Design review: a minibinder against RNA polymerase subunit sigma-24

The target is RNA polymerase subunit sigma-24 from Verrucomicrobiales, possibly a single domain of it. Its site is a largely hydrophobic surface of helices, bordered by charged side chains and loops.

Target sequence: MTAATQYGAFPLTRWSIVVSLRDGGDAVQGRLALEELCRIYWKPLYSYARHQGIAPADAEDLTQSFLSFVLEKDLFSAADAALGRLRNYLLTAYSRHIKHWQRQASALKRGGGREVLSIEASSAEGEITIDPADHRTPEAIYQRLCALRIIETAVEQLAQEQQEAGKGRQFQLLRPRLDPSQTGSGNDAELARHLGMSHDAVRQTVTRLRRRFREIMKEIVASTLAHPTEDSVNEELAALRNALMG

Starting binder, 68 residues: SLQKLNELRNDYLSFFGAYMLILIAVSDNVPDGEEQERKIQEVYEATKDRLKELRRKIKEEEERIAAQ

Predicted structure:
Amino acid sequence: MTAATQYGAFPLTRWSIVVSLRDGGDAVQGRLALEELCRIYWKPLYSYARHQGIAPADAEDLTQSFLSFVLEKDLFSAADAALGRLRNYLLTAYSRHIKHWQRQASALKRGGGREVLSIEASSAEGEITIDPADHRTPEAIYQRLCALRIIETAVEQLAQEQQEAGKGRQFQLLRPRLDPSQTGSGNDAELARHLGMSHDAVRQTVTRLRRRFREIMKEIVASTLAHPTEDSVNEELAALRNALMG
Amino acid sequence: SLQKLNELRNDYLSFFGAYMLILIAVSDNVPDGEEQERKIQEVYEATKDRLKELRRKIKEEEERIAAQ
Repeated sequence: MTAATQYGAFPLTRWSIVVSLRDGGDAVQGRLALEELCRIYWKPLYSYARHQGIAPADAEDLTQSFLSFVLEKDLFSAADAALGRLRNYLLTAYSRHIKHWQRQASALKRGGGREVLSIEASSAEGEITIDPADHRTPEAIYQRLCALRIIETAVEQLAQEQQEAGKGRQFQLLRPRLDPSQTGSGNDAELARHLGMSHDAVRQTVTRLRRRFREIMKEIVASTLAHPTEDSVNEELAALRNALMG
Repeated sequence: SLQKLNELRNDYLSFFGAYMLILIAVSDNVPDGEEQERKIQEVYEATKDRLKELRRKIKEEEERIAAQ
């Protein structure tokens, strides 16, 4: 058992744990749950600021200061948290954070003092596409990036599970095969030889990985809902699909 | 360019994510059996060529960058 699972979210969702803090819940568990949720949203929030025309260094500062505020303060009212999705609440609060900064920035010059931290901004900027011909609103782009982060988080969790099972190298080689276009291709024979597995064993392993990925996706989606049900999880999955397609 | 590569990777993840979300919907709404397998195969056929094309383009762009 790793230290990362000592406070596990197994009986409660991460967001439901955060919501329960208002009702006298465990503050340490709530903060750990919130830290995990905020890691999903750093990149979508940074991108939102960038698509508002904010320079990379300022977008990094805004994102970092906002998430630090979220982590240091109790960020919700019980009514707001119980009625909404975390990603929408965060965007509303972040938009207000940006507006406040913009009023102050018109009186202040930005620039110096961030050189050490600009390495993260350069890395994030290389991963974020700014397309002037893109007709989507900054809000729509934010929702799409939240969906992508949730998918990436699910892949990362699947990778971690495989690593802990001693199958990390196998997973790295099979990761592209979660893509259905590769099942049964000529590349399967090369992959089977490289892994020392039969062709059928490769296929069966990919099937199990796809099933586990599906389960992790549902777990992550549920973790962002205060009161998950099968219907609300399915509604959120549909919303994520629409954000990706749209 | 790195921008082009990132665009291709994002498109790939979007289609892969959409595929997985559709599979979840099929699994939740269609009982195990021949009909579920048929619907999964339909989703596979509808997405496979696009995902394969995106992976090919990603590999080509990676090679172009490496040759720079």

The binder's first helix lies across target Leu148, Phe213, Met217, Leu237 and Leu244, while its second meets the target loop around Pro180. All structures and outcomes here are predictions, with no binding measurements behind them. Each design edits the working design, the best so far, and is compared with it.

Design 1. S14A and L23V, both in the first helix, give a design that is superior by the score. Ser14 hydrogen-bonds to target Arg144 and touches Leu244; alanine keeps only the latter contact, and binder Leu13 gains target Leu148. Position 23 has no lasting contact before or after. A methyl group may suit these leucines better than a hydroxyl, but neither edit is tested alone. Both carry forward.

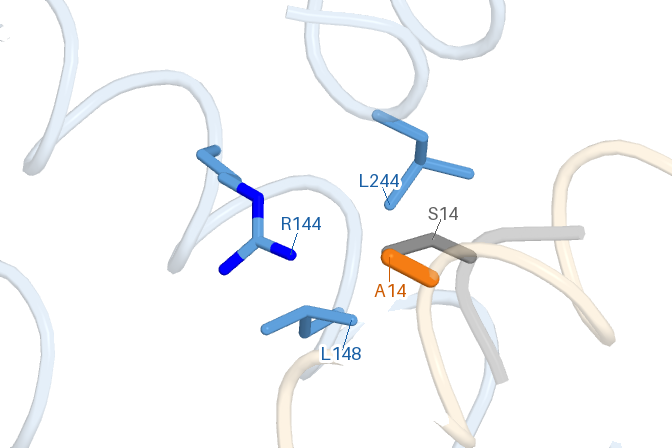
S14A, with the old side chain in gray, the new in orange, and target Arg144, Leu148 and Leu244 in blue. In every panel, a dashed line is a polar contact in that particular model; the text counts only contacts that most of the models share.

Design 2. With I24Y in the first helix and L51Y in the second, the result is far inferior by the score. In the working design, Ile24 rests against target Phe213, Arg214 and Met217, and Leu51 against Pro180 and Ser181. The edited binder cannot be placed reliably, so crowding by the larger rings is only a guess.

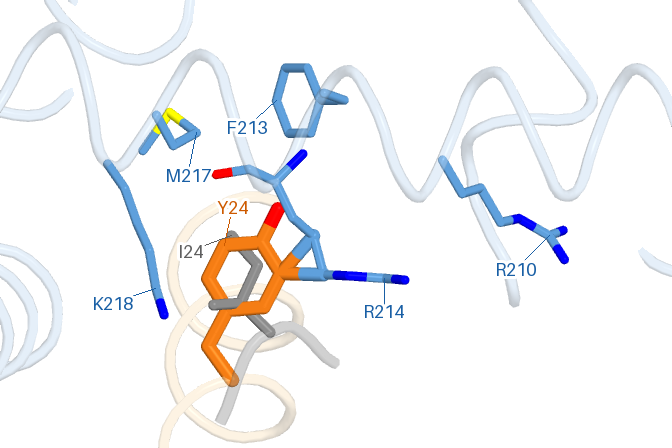
I24Y beside target Arg210, Phe213, Arg214, Met217 and Lys218.

Design 3. Pairing F16Y with L51Y is inferior by the score. Phe16, in the first helix, touches target Ile151, Val155 and Asp179, whereas Tyr16 retains only Asp179. Tyr51 keeps target Pro180 but loses Ser181. A hydroxyl may be unwelcome in the nonpolar surroundings of position 16, though either edit could be responsible.

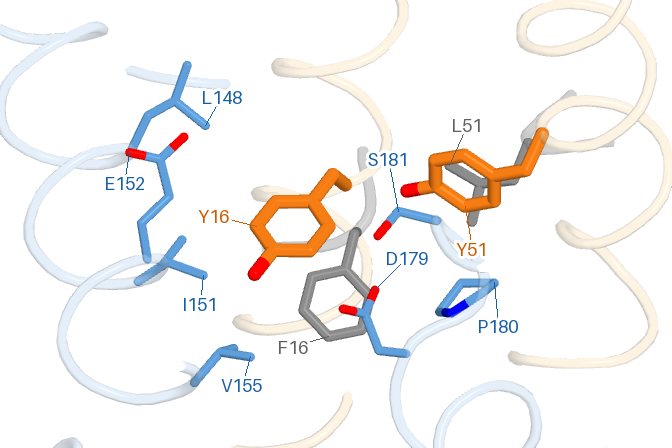
F16Y and L51Y with target Ile151, Val155, Asp179, Pro180 and Ser181.

Design 4. I24Y alone is far inferior by the score. Tyrosine still reaches target Arg214 but gives up isoleucine's contacts with Phe213 and Met217. The long, polar-tipped ring probably fits this hydrophobic patch poorly, which could also account for design 2.

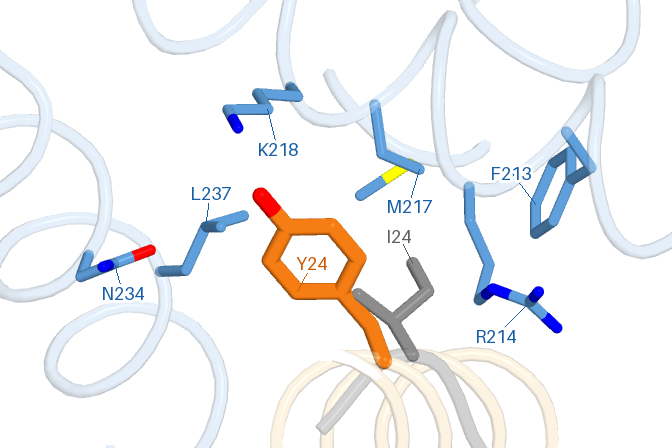
I24Y among target Phe213, Arg214, Met217 and Leu237.

Design 5. A14L together with Y44V yields a far inferior design by the score. Leu14 still touches target Leu244, and Val44, in the second helix, still touches Pro180. However, the salt bridge from binder Asp11 to target Arg144 disappears. Extra bulk one helical turn from Asp11 is a plausible cause, although this pair cannot establish it.

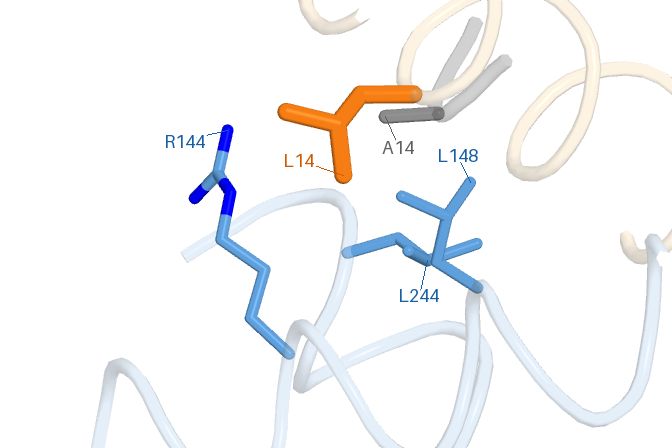
A14L near target Arg144, Leu148 and Leu244.

Design 6. On its own, A14L is also far inferior by the score. Position 14 shifts from target Leu244 to Met245, binder Asp11 again loses Arg144, and binder Leu13 loses Glu152. New contacts from binder Ile40 and Tyr44 to target Arg210 and Arg177, respectively, do not compensate. Leucine seems too large to let the first helix sit as before.

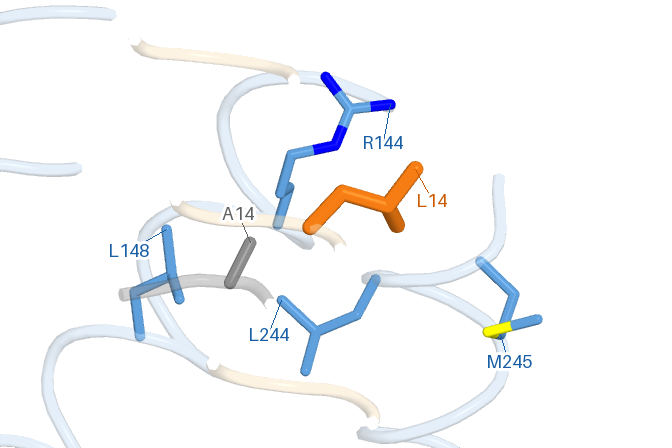
A14L with target Arg144, Leu148, Leu244 and Met245.

Design 7. R55W, in the second helix, leaves the score essentially unchanged. Arginine only grazes target Asp179, Ser181 and Thr183, while tryptophan leans on Ser181. Binder Asp32 gains a salt bridge to target Arg211 and Ile40 reaches target Arg210, but binder Ala14 loses Leu244. The exchange brings no clear benefit, and Arg55 stays.

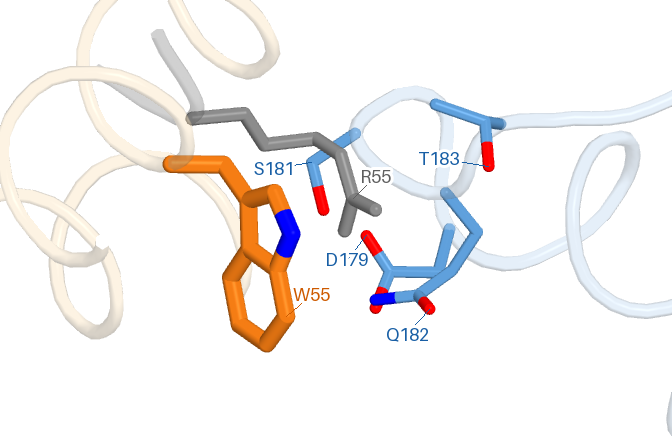
R55W beside target Asp179, Ser181, Gln182 and Thr183.

Design 8. The combination of A14E and R55M proves inferior by the score. Glu14 trades target Leu244 for a salt bridge with Arg136, and Met55 loses arginine's light touch on the loop. Despite new hydrogen bonds to target Thr129 and Arg214, binder Asp11 and Leu13 lose the same partners as in design 6. That resemblance suggests size at position 14 is again the problem, without isolating it.

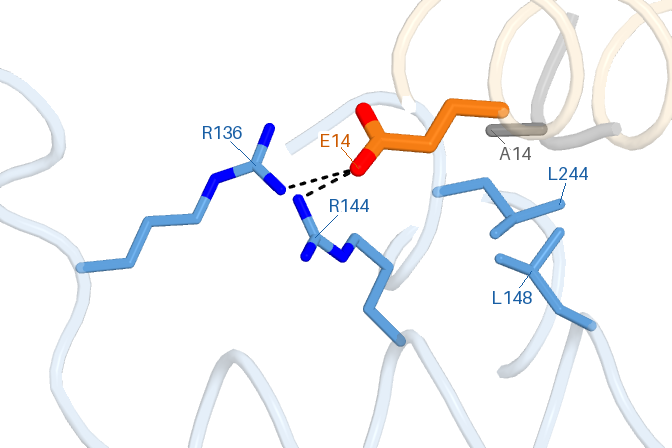
A14E with target Arg136, Arg144, Leu148 and Leu244.

Design 9. L21I, in the first helix, makes the design far superior by the score. Both isomers touch target Leu237, Leu240 and Arg241, but isoleucine meets Met217 in place of Ile151, and binder Val23 now reaches target Arg214. Branching nearer the backbone likely fits this hydrophobic surface more closely at the same size. Ile21 joins the working design.

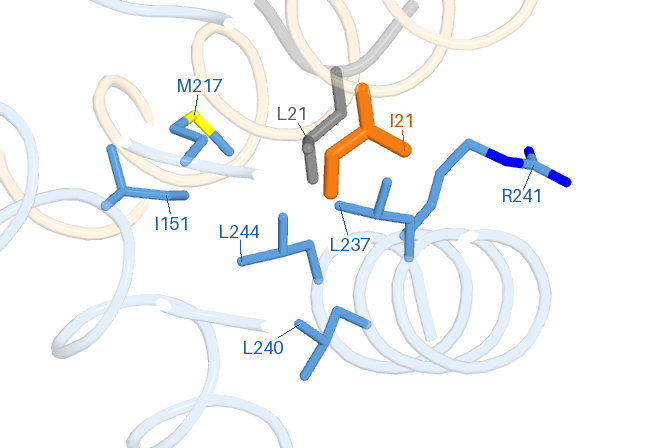
L21I among target Ile151, Met217, Leu237, Leu240 and Arg241.

Design 10. After D28E, the score is about level. Either acid at this first-helix position forms a salt bridge with target Lys218 while lying near the like charge of Glu230. Extra length apparently does little to that balance, so Asp28 remains.

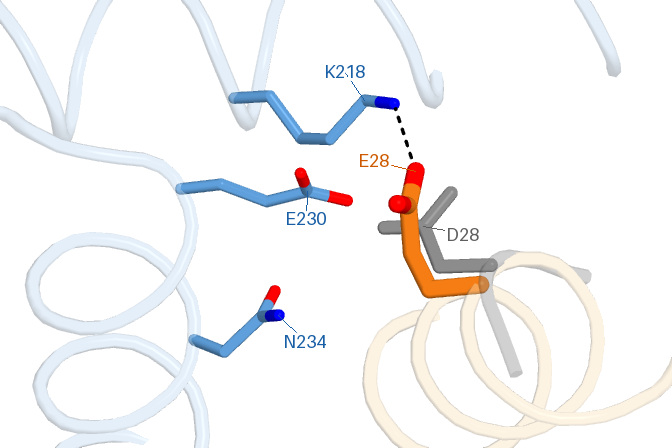
D28E near target Lys218, Glu230 and Asn234.

Design 11. Y44H is neither superior nor inferior by the score. Histidine lies against target Pro180 and Ser181 as tyrosine does, and binder Phe16 picks up target Ile151. The smaller ring appears adequate for this loop, but the edit is not kept.

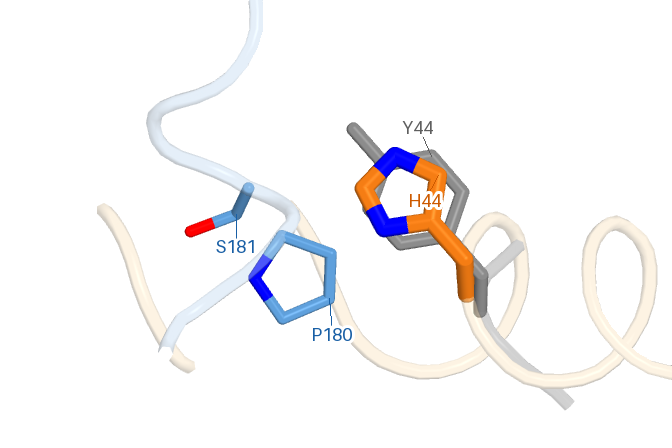
Y44H beside target Pro180 and Ser181.

Design 12. Y44Q likewise scores on a par with the working design. Glutamine keeps target Pro180 and loses Ser181, while binder Ile24, Lys48 and Leu51 gain target Leu237, Ser181 and Pro180, respectively. An aromatic ring seems unnecessary here, although Tyr44 stays.

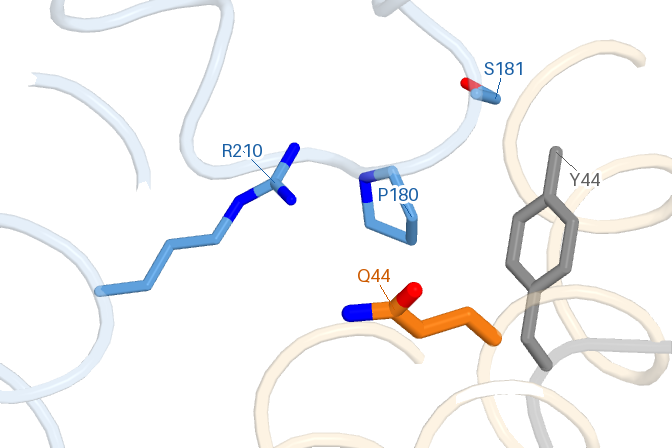
Y44Q with target Pro180, Ser181 and Arg210.

Design 13. M20H, midway along the first helix, is superior by the score. Histidine preserves methionine's contacts with target Phe213 and Arg214, adds Arg210, and hydrogen-bonds to Arg214 and the Leu178 backbone. Nearby, binder Phe16 gains target Ile151, Ile21 loses target Leu240, and Ile24 exchanges target Met217 for Leu237. The benefit probably comes from a ring that both fills space and satisfies polar partners. His20 carries forward.

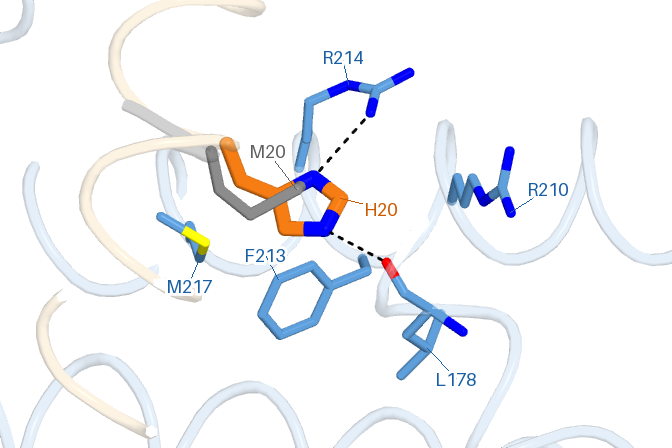
M20H among target Leu178, Arg210, Phe213 and Arg214.

Design 14. F16V makes little difference to the score. Phenylalanine touches target Ile151, Leu178, Asp179 and Phe213; valine keeps only Asp179, while binder Leu51 gains target Pro180. The contacts do not explain why so much lost packing is tolerated. Phe16 is retained.

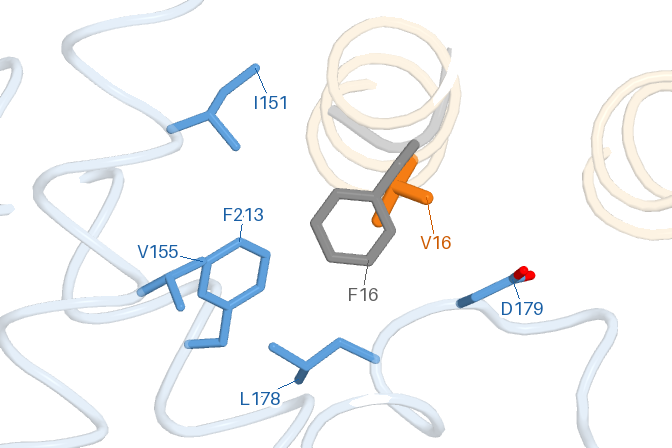
F16V with target Ile151, Val155, Leu178, Asp179 and Phe213.

Design 15. With R55K, the design is roughly equal by the score. Arg55 by now forms a salt bridge with target Asp179, hydrogen-bonds to Ser181 and touches Gln182, whereas lysine keeps only Gln182. These polar links may add little because water competes for them. The working design stands.

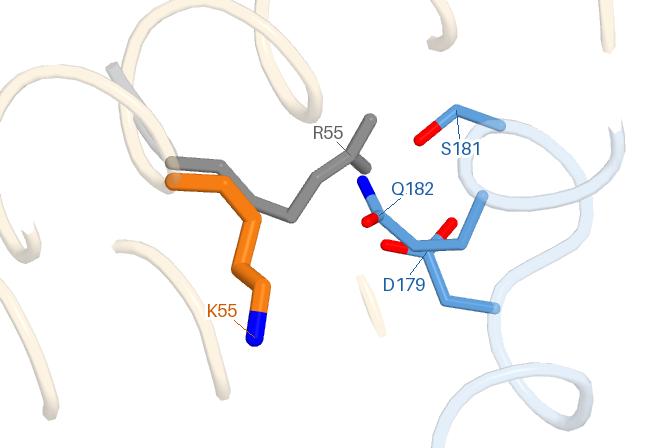
R55K beside target Asp179, Ser181 and Gln182.

The best overall is design 13, which carries S14A, M20H, L21I and L23V. It is far superior to the start by the score, and its interface is predicted with confidence.

Final sequence: SLQKLNELRNDYLAFFGAYHIIVIAVSDNVPDGEEQERKIQEVYEATKDRLKELRRKIKEEEERIAAQ

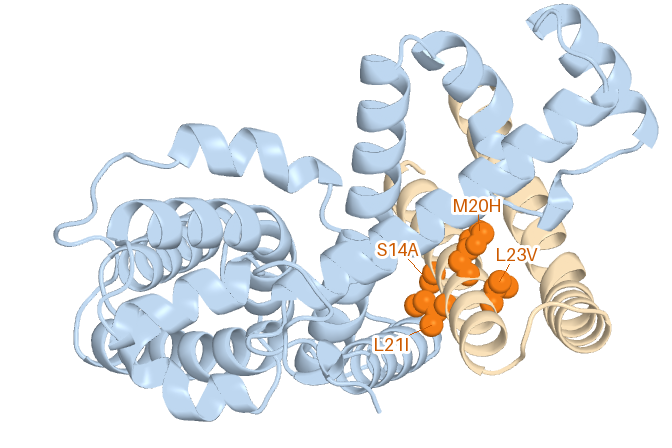
The final complex, with the target pale blue, the binder pale orange and the side chains that differ from the start as orange spheres.

Against this target, the predictions favor a closely fitted first helix. They prefer a small residue such as alanine at binder position 14, facing target Leu244, with the nearby Asp11 salt bridge to target Arg144 intact. At position 20, they favor histidine, which packs and hydrogen-bonds between target Leu178 and Arg214. Isoleucine suits both 21 and 24, over the hydrophobic patch around target Met217 and Leu237.

Other binder positions look more forgiving: 16 accepts phenylalanine or valine, 28 takes either acid opposite target Lys218, and the loop-facing 44 and 55 tolerate several kinds of side chain. For predicted binding, the clearest things to avoid are bulk at 14 and tyrosine at 24. Tyrosines at 16 and 51 are also suspect, though they appear only in paired edits.